# Reading a minibinder's interface with a PfkB family kinase, mutation by mutation

The target is a carbohydrate kinase PfkB domain-containing protein from candidate phyla bacteria.

Target sequence: MVRIISVGAGVQDVFLSHSDALKPVCENPEHCFTELELGSKIDVNQINFSTGGGATNGAVTFARQGHNAVFMGVIGDDPAGQSVLDDLDKEGVDTSLVVTSEQYNTGYSVLLLAPNGERTILTYRGASTHYHPQDFNFDNLEADWLYVSTLAGQMKILHSLFSKAKQKGIKICFNPGKKELAQRDLLVGLLEDVDVLSVNKQEMQQLVSGEDLESLVRHGLNLVPTVLVTDGPNGSIASDGKAIVRAGMYHDKPSIDRTGAGDAFASGFLSQWANGASLKESVLFASANASSVVNYIGAKTGILHQGTDLHEMPIHEKAV

Starting minibinder, 63 residues: REYSYIFEQPIKDREGDDWILYMYPYYYEDEDGDSYQFQLTLFFENPDDPSRNRSVTLEYTRR

Predicted starting complex, target first:
Amino acid sequence: MVRIISVGAGVQDVFLSHSDALKPVCENPEHCFTELELGSKIDVNQINFSTGGGATNGAVTFARQGHNAVFMGVIGDDPAGQSVLDDLDKEGVDTSLVVTSEQYNTGYSVLLLAPNGERTILTYRGASTHYHPQDFNFDNLEADWLYVSTLAGQMKILHSLFSKAKQKGIKICFNPGKKELAQRDLLVGLLEDVDVLSVNKQEMQQLVSGEDLESLVRHGLNLVPTVLVTDGPNGSIASDGKAIVRAGMYHDKPSIDRTGAGDAFASGFLSQWANGASLKESVLFASANASSVVNYIGAKTGILHQGTDLHEMPIHEKAV
Amino acid sequence: REYSYIFEQPIKDREGDDWILYMYPYYYEDEDGDSYQFQLTLFFENPDDPSRNRSVTLEYTRR
């Protein structure tokens, strides 16, 4: 059990479903639309409220695994922000480092679910994309680990955070997003302070050369000491510089909602790695956590609790 | 018990015209919390010609 500060986004997700009006209209299987008649009032027969954001999803993973979990991020002064705080409080996540924006509402997504499993997502990113240096106070940062998800490309804030963490001996697990990856040279510089990097295959290909997972993870070791690379249903690969672990996924249940799968993998890994678990044990749990999350609507429902019995999966380890 | 707020997002239509999409999530629950209503109004504002403004509302009611 350690203290982990999860830094990044907290948002409201609302799932609307069970309506004939949400049936897709397709020109062909690859070109489908959700059509909403303007001027109409459309009844939907099911709603699900959930909270999301990479940092809150990570914080819940850490709390459910018995860590001292803290969320640091920016929300609005609104009902969605209160929903984020309420969900975290239920999970025992410390919210004392949350900043409330006076200018921006909490990030908010509405997911229109079609009967065939397709969805249209209407997104307002809000406070989760409007970070300012003055929103954060890093002077009293105390933790064993930072788990950092995207800060929407705010590289100066990331640099300040990572520099302070290194100064204090706090380890960093980083799961960057699209806007960080678009600033490759700055991102590579930030990675000098990162202990664990988690990205998907396509994201890793933006950082290093390679077409297969093994070459990507090997080349990633030139950037950080521990590298995690996910490839959706094709599983994952990880290395700590001494071993390489390749893992599959559980596929005995359908994938319902891929929201938060990457967060679940990265945070699941760290939840075990931070306790001194082996690379293989940490990847096994990461894959199980991600597999569970995609079986439910909403990013947090499927996050595994302590003591969950893990079924067998394809996993193997070799020396670098 | 009532929650409402405004989100806004610039978008373009198929002709390339600029619009602002407002998302008005509205939540109401009765005094005991036993029933509630959620509405999402999507409001499409044309800043160049307000006579073209349009909306659609999706509604869930729990009984």

The binder meets the target with a sheet of four strands. Strand 4 pairs with the target backbone along G39, S40, I42 and V44, and binder E59 forms a salt bridge with target K41. Side chains from strands 2 and 3 cover a largely hydrophobic target surface that includes V14, L16, I47, F49, V110 and L122. Strand 1 reaches target P79, Y108 and Y124.

Every structure and effect described here is computed by a prediction model, and none is measured. Each variant is made from, and compared with, the best design so far, called the reference.

## 1. I6->E

Binder I6, on strand 1, only grazes target N105. After I6->E, the binder is predicted to bind tighter, and this variant becomes the reference.

The glutamate makes no lasting contact with the target, so the contacts do not explain the gain. A charged side chain may simply suit a position outside the interface better than a hydrophobic one.

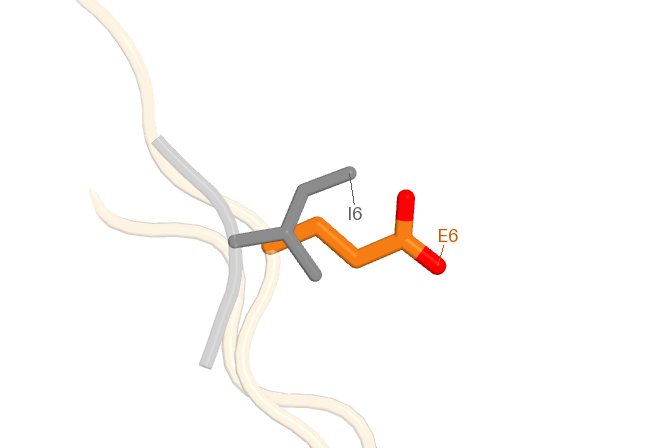
Close-up of I6->E, with the old side chain in gray and the new one in orange; target residues, blue in these close-ups, are too distant to appear here. These views use one predicted model apiece and draw its polar contacts as dashes; the text goes by what most predictions agree on, which may be fewer bonds.

## 2. Q9->M + Y36->F

On strand 1, binder Q9 hydrogen bonds to the backbone of target T123. On strand 3, binder Y36 rests against target I47 and F49. Per the model, binding after Q9->M + Y36->F moves upward, and both mutations are carried forward.

M9 trades the hydrogen bond for packing against target Y124. F36 keeps the partners the tyrosine had, while binder Y27 loses touch with target F49. Both mutations remove polar groups near nonpolar surface, which plausibly helps, but their contributions cannot be separated.

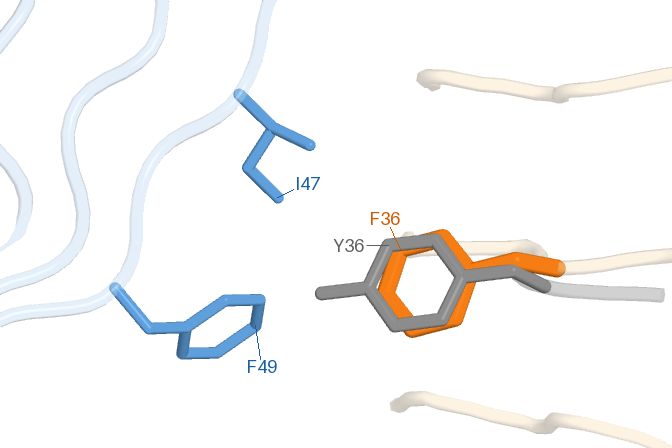
Y36->F beside target I47 and F49.

## 3. Y27->S

In the reference, binder Y27 on strand 2 makes only a glancing contact with target P79. Put simply, Y27->S is expected to leave the binder sticking to the target about as before. The reference keeps Y27.

The serine has no stable partner on the target. Since a whole aromatic ring can go with so little effect, this side chain probably contributes little in the current design.

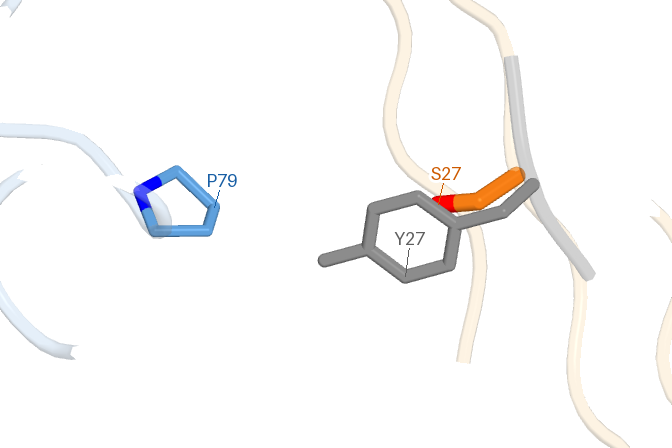
Y27->S shown with target P79.

## 4. V56->L + Y60->Q

Both positions lie on strand 4. Binder V56 nestles among target L36, L38 and I42, and binder Y60 lies along target V44, N45, Q46 and I47. After V56->L + Y60->Q, the binder is predicted to bind more loosely, so neither mutation is kept.

L56 still reaches target L36 and L38, but target I42 now meets binder L58 instead. Q60 holds on to target I47 alone. The loss of the broad tyrosine ring is a plausible cause, though the change of shape at position 56 may also matter.

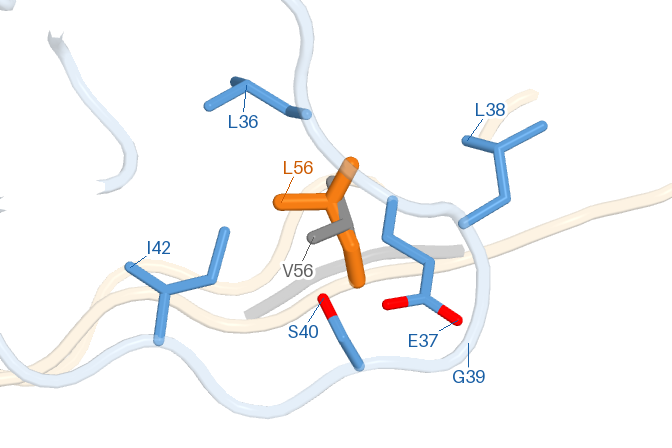
V56->L with target L36, L38, I42 and their neighbors.

## 5. Y5->H + L58->I

Binder Y5, on strand 1, now sits against target D78, N105 and Y108 and hydrogen bonds to the backbone of target A80. Binder L58, on strand 4, touches target L16 and L36. Modelled binding after Y5->H + L58->I moves downward, and the reference stands.

H5 touches and hydrogen bonds to target N105 but gives up the tyrosine's other partners. I58 keeps target L36 and exchanges L16 for I42, V44 and L112. Position 58 remains well surrounded, which casts suspicion on position 5, although this pair cannot settle the matter.

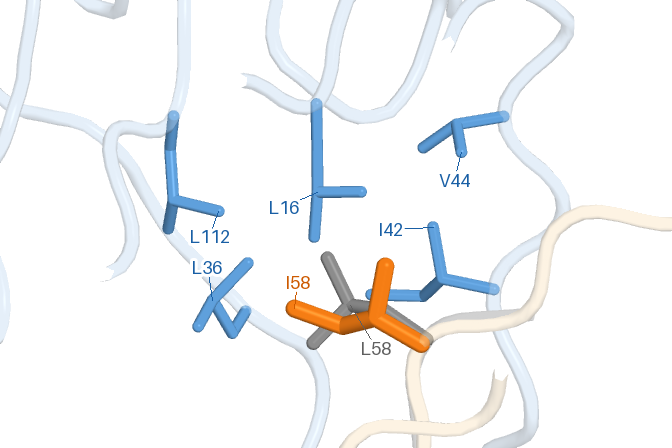
L58->I among target L16, L36, I42, V44 and L112.

## 6. Y5->H + R54->F

Histidine again replaces binder Y5 beside target D78, A80, N105 and Y108. The second mutation is at binder R54, a strand 4 residue that leans on target L38. In short, Y5->H + R54->F is predicted to make the binder stick far less tightly, and the pair is dropped.

This time H5 merely brushes target N105. F54 still meets target L38, but binder V56 loses its hold on target L38 and I42. Disturbing both edges of the sheet may account for the large drop, with each mutation's share unknown.

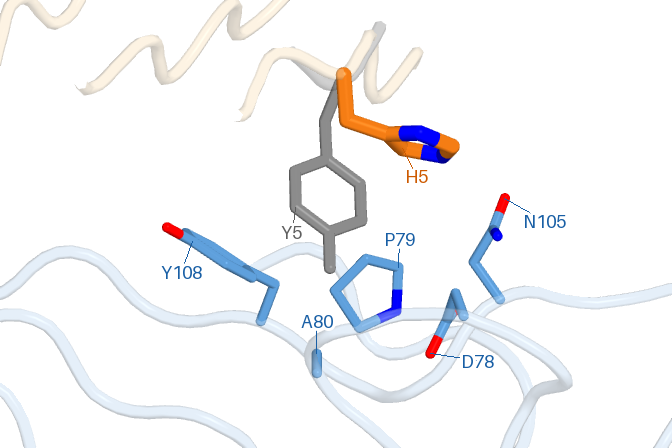
Y5->H with target D78, P79, A80, N105 and Y108.

## 7. Y5->D

Here binder Y5, which spans from target D78 and A80 to N105 and Y108, changes alone. After Y5->D, the binder is expected to bind more loosely, so the tyrosine stays.

Only a faint contact with target N105 remains. Aspartate is probably too short to fill the space or reach the backbone of target A80. Its negative charge may also be unwelcome near target D78.

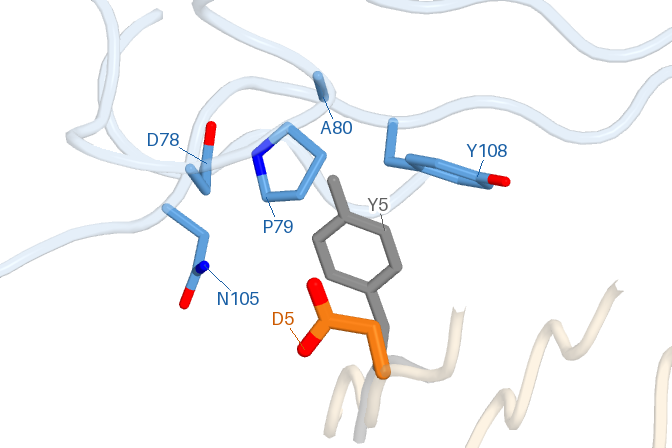
Y5->D beside target D78, P79, A80, N105 and Y108.

## 8. M23->W

Binder M23, on strand 2, touches target L122. Per the model, binding after M23->W moves upward, and this variant becomes the reference.

The tryptophan keeps target L122 and also reaches Y108, V110, T123 and Y124. Nearby, binder Y3 gains packing and a hydrogen bond with target Y108, while binder F7 lets go of target N105 and binder L42 of target L122. The large, flat indole appears to cover an aromatic and aliphatic patch that methionine only partly fills, outweighing those losses.

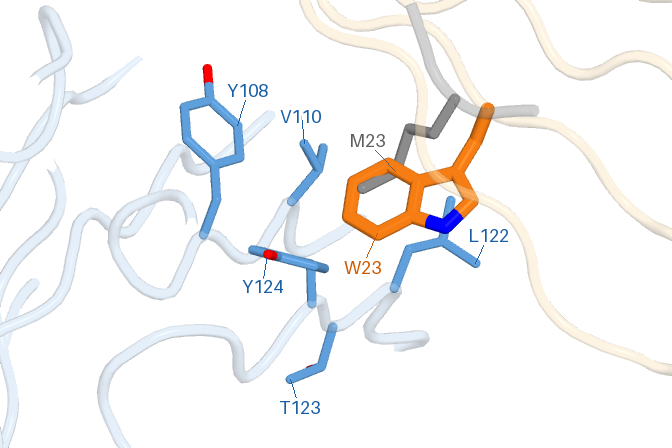
M23->W with target Y108, V110, L122, T123 and Y124.

## 9. Y5->F

This mutation removes just the hydroxyl of binder Y5, the residue that bonds to the backbone of target A80 and lies against D78, N105 and Y108. Put simply, Y5->F is predicted to make the binder stick much less tightly. The reference is unchanged.

F5 meets target P79 and Y108, but the hydrogen bond and the contacts with D78 and N105 are gone. Target Y108 also loses binder Y3 and hydrogen bonds to binder Y27 instead. So large an effect from so small a change suggests that the hydroxyl anchors the ring and helps organize its surroundings.

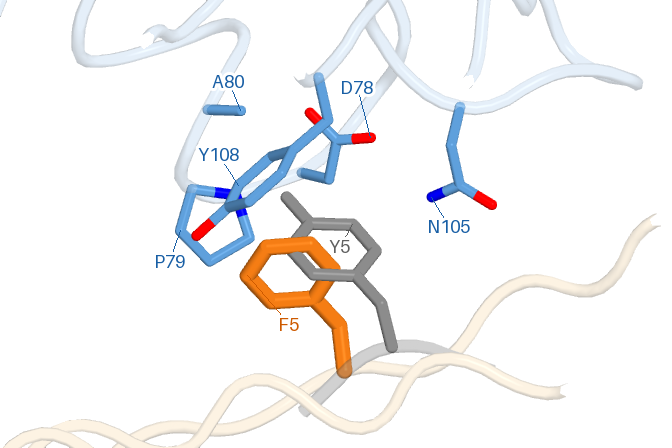
Y5->F shown with target D78, P79, A80, N105 and Y108.

## 10. Y60->Q

Binder Y60, which covers the target stretch from V44 to I47, now changes without V56->L. Computed binding after Y60->Q moves sharply downward, and Y60 is retained.

Glutamine touches target I47 and finds a hydrogen bond to the backbone of N45, but the wider packing disappears. Binder Y3 also parts from target Y108, and binder Y27 from target F49. The new bond apparently cannot replace the ring's surface. Y60->Q could therefore explain the decline in variant 4, although the two variants have different references.

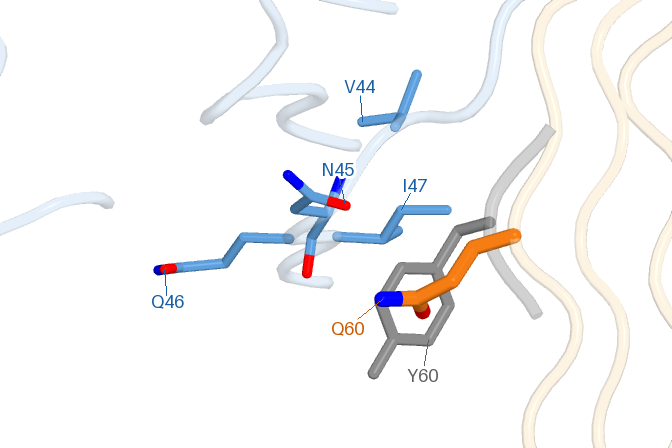
Y60->Q along target V44, N45, Q46 and I47.

## 11. Y5->M

A flexible, nonpolar side chain takes the place of binder Y5 among target D78, A80, N105 and Y108. After Y5->M, the binder is predicted to bind far more loosely, and the mutation is set aside.

M5 still lies against target N105 and Y108 but misses D78 and the hydrogen bond to A80. Binder Y3 and Y27 again lose target Y108 and F49, respectively. As with phenylalanine, hydrophobic bulk alone seems insufficient at this partly polar site.

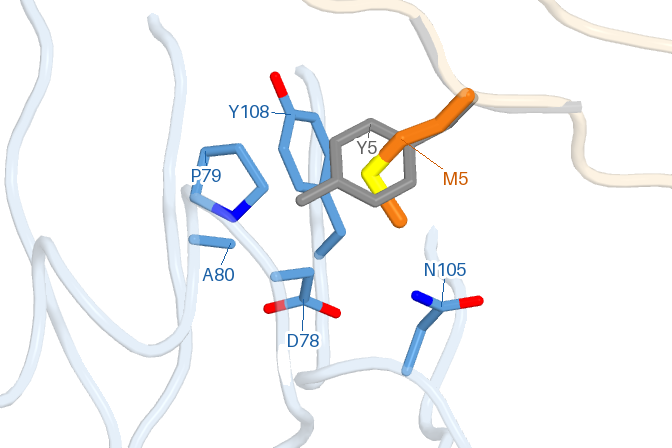
Y5->M among target D78, P79, A80, N105 and Y108.

## 12. F7->L

Binder F7, on strand 1, packs against the rings of target Y108 and Y124. Per the model, binding after F7->L moves downward, so the reference keeps F7.

Leucine retains both partners and adds target N105, and binder Y5, M9 and L58 pick up packing contacts too. However, binder Y5 loses its hydrogen bond to target A80, and binder Y3 separates from target Y108. The phenyl ring may hold strand 1 where its neighbors can make these directional interactions, which extra packing does not seem to replace.

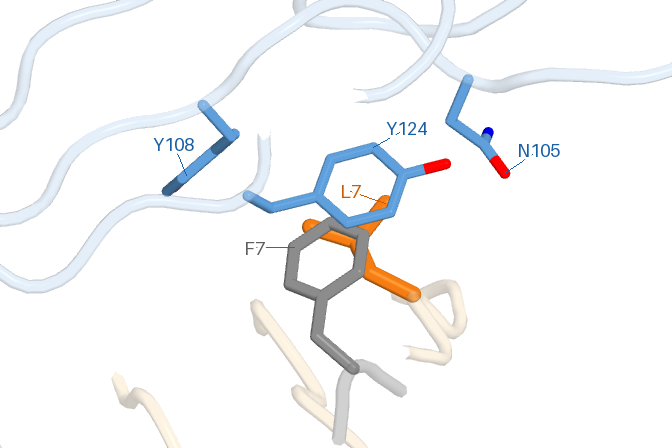
F7->L with target N105, Y108 and Y124.

## 13. Y5->Q + P25->Y

Binder Y5 and binder P25, on strand 2, both touch target Y108, and Y5 also engages target D78, A80 and N105. In plain terms, Y5->Q + P25->Y is expected to make the binder stick far less tightly. Neither mutation is kept.

Q5 is left with a hydrogen bond to target N105, and Y25 meets target Y108 as the proline does. Binder L42 regains target L122, but binder Y3 and Y27 lose target Y108 and F49. The drop fits the other replacements of Y5, while the effect of P25->Y alone remains unknown.

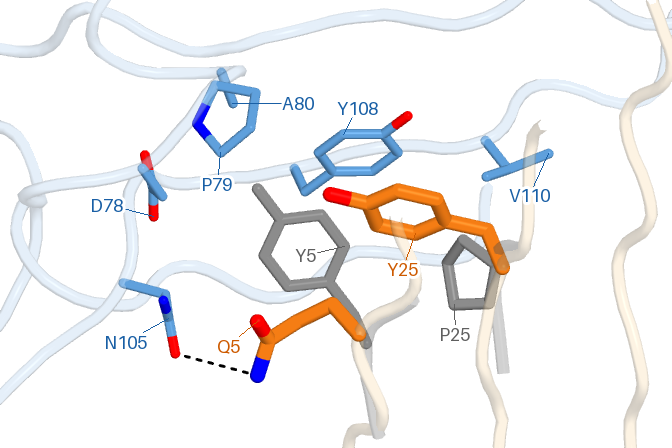
Y5->Q + P25->Y with target D78, P79, A80, N105, Y108 and V110.

## 14. Y5->A + M9->Q

Binder Y5, with its links to target D78, A80, N105 and Y108, is trimmed to alanine. Binder M9, which rests on target L122 in the current reference, returns to glutamine. After Y5->A + M9->Q, the binder is predicted to bind more loosely, and the reference stands.

A5 only skims target N105, Q9 only skims target L122 and T123, and binder Y3 loses its hydrogen bond to target Y108. Lost packing at either position could contribute. The contacts do not explain why this decline is milder than with Y5->F or Y5->M.

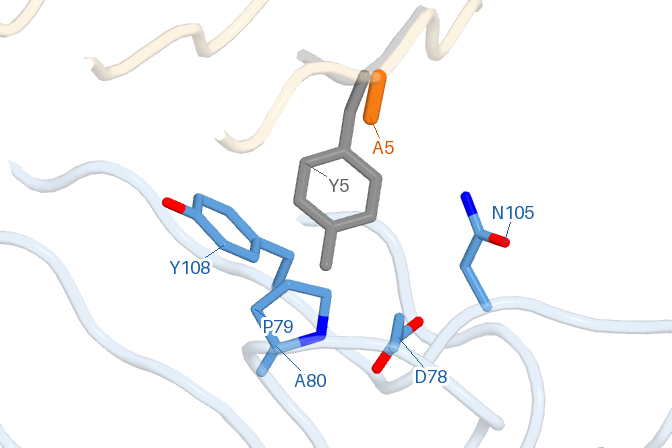
Y5->A beside target D78, P79, A80, N105 and Y108.

## 15. S55->D

Binder S55, on strand 4, pairs through its backbone with the backbone of target G39. Modelled binding after S55->D moves neither clearly up nor down, and the reference keeps serine.

D55 makes the same hydrogen bond. That bond uses only main-chain atoms, which probably explains why the swap matters so little.

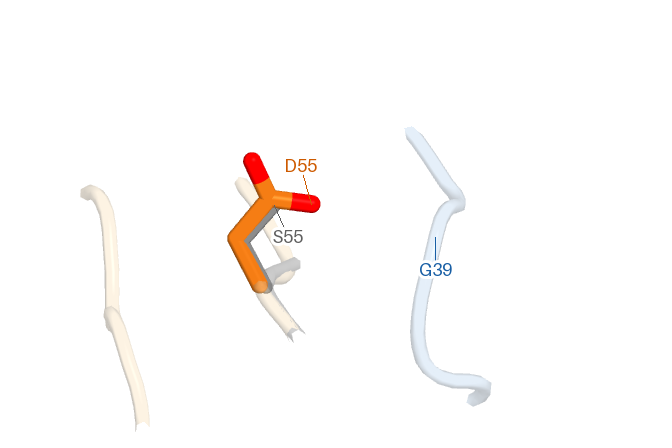
S55->D next to target G39.

## What this target wants from a binder

The best design is variant 8, which carries I6->E + Q9->M + M23->W + Y36->F. It is predicted to bind far better than the start, and the model is confident in its interface.

Final sequence: REYSYEFEMPIKDREGDDWILYWYPYYYEDEDGDSFQFQLTLFFENPDDPSRNRSVTLEYTRR

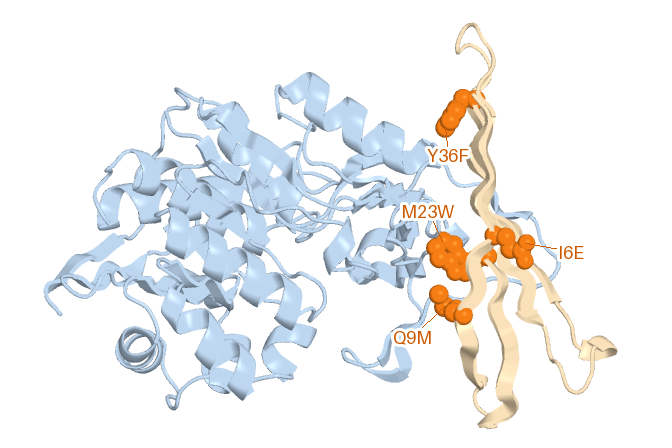
The whole final complex, with the target in pale blue, the binder in pale orange and the side chains that differ from the start as orange spheres.

The predictions favor a sheet with a tyrosine anchor on each edge strand. At binder position 5, tyrosine combines ring packing with a hydrogen bond to the backbone of target A80, and every variant that replaces it fares worse. At position 60, tyrosine covers target V44 to I47 far better than glutamine. Between these anchors, the model prefers tryptophan at 23, spread over the target patch around V110 and L122, and phenylalanine at 7, against target Y108 and Y124.

Binder M9 and F36 are favored as a pair, and E6 is favored despite having no lasting target contact. Binder F38 and L40 cover the hydrophobic center, and T57 and E59 pair with the target backbone, but no variant tests these four. Serine at 27 and aspartate at 55 make little predicted difference where they are tried.

The changes to avoid, according to the predictions, are removing the hydroxyl at binder position 5 and trading the rings at 5, 7 or 60 for smaller or more flexible side chains, even when the replacement finds a new contact of its own.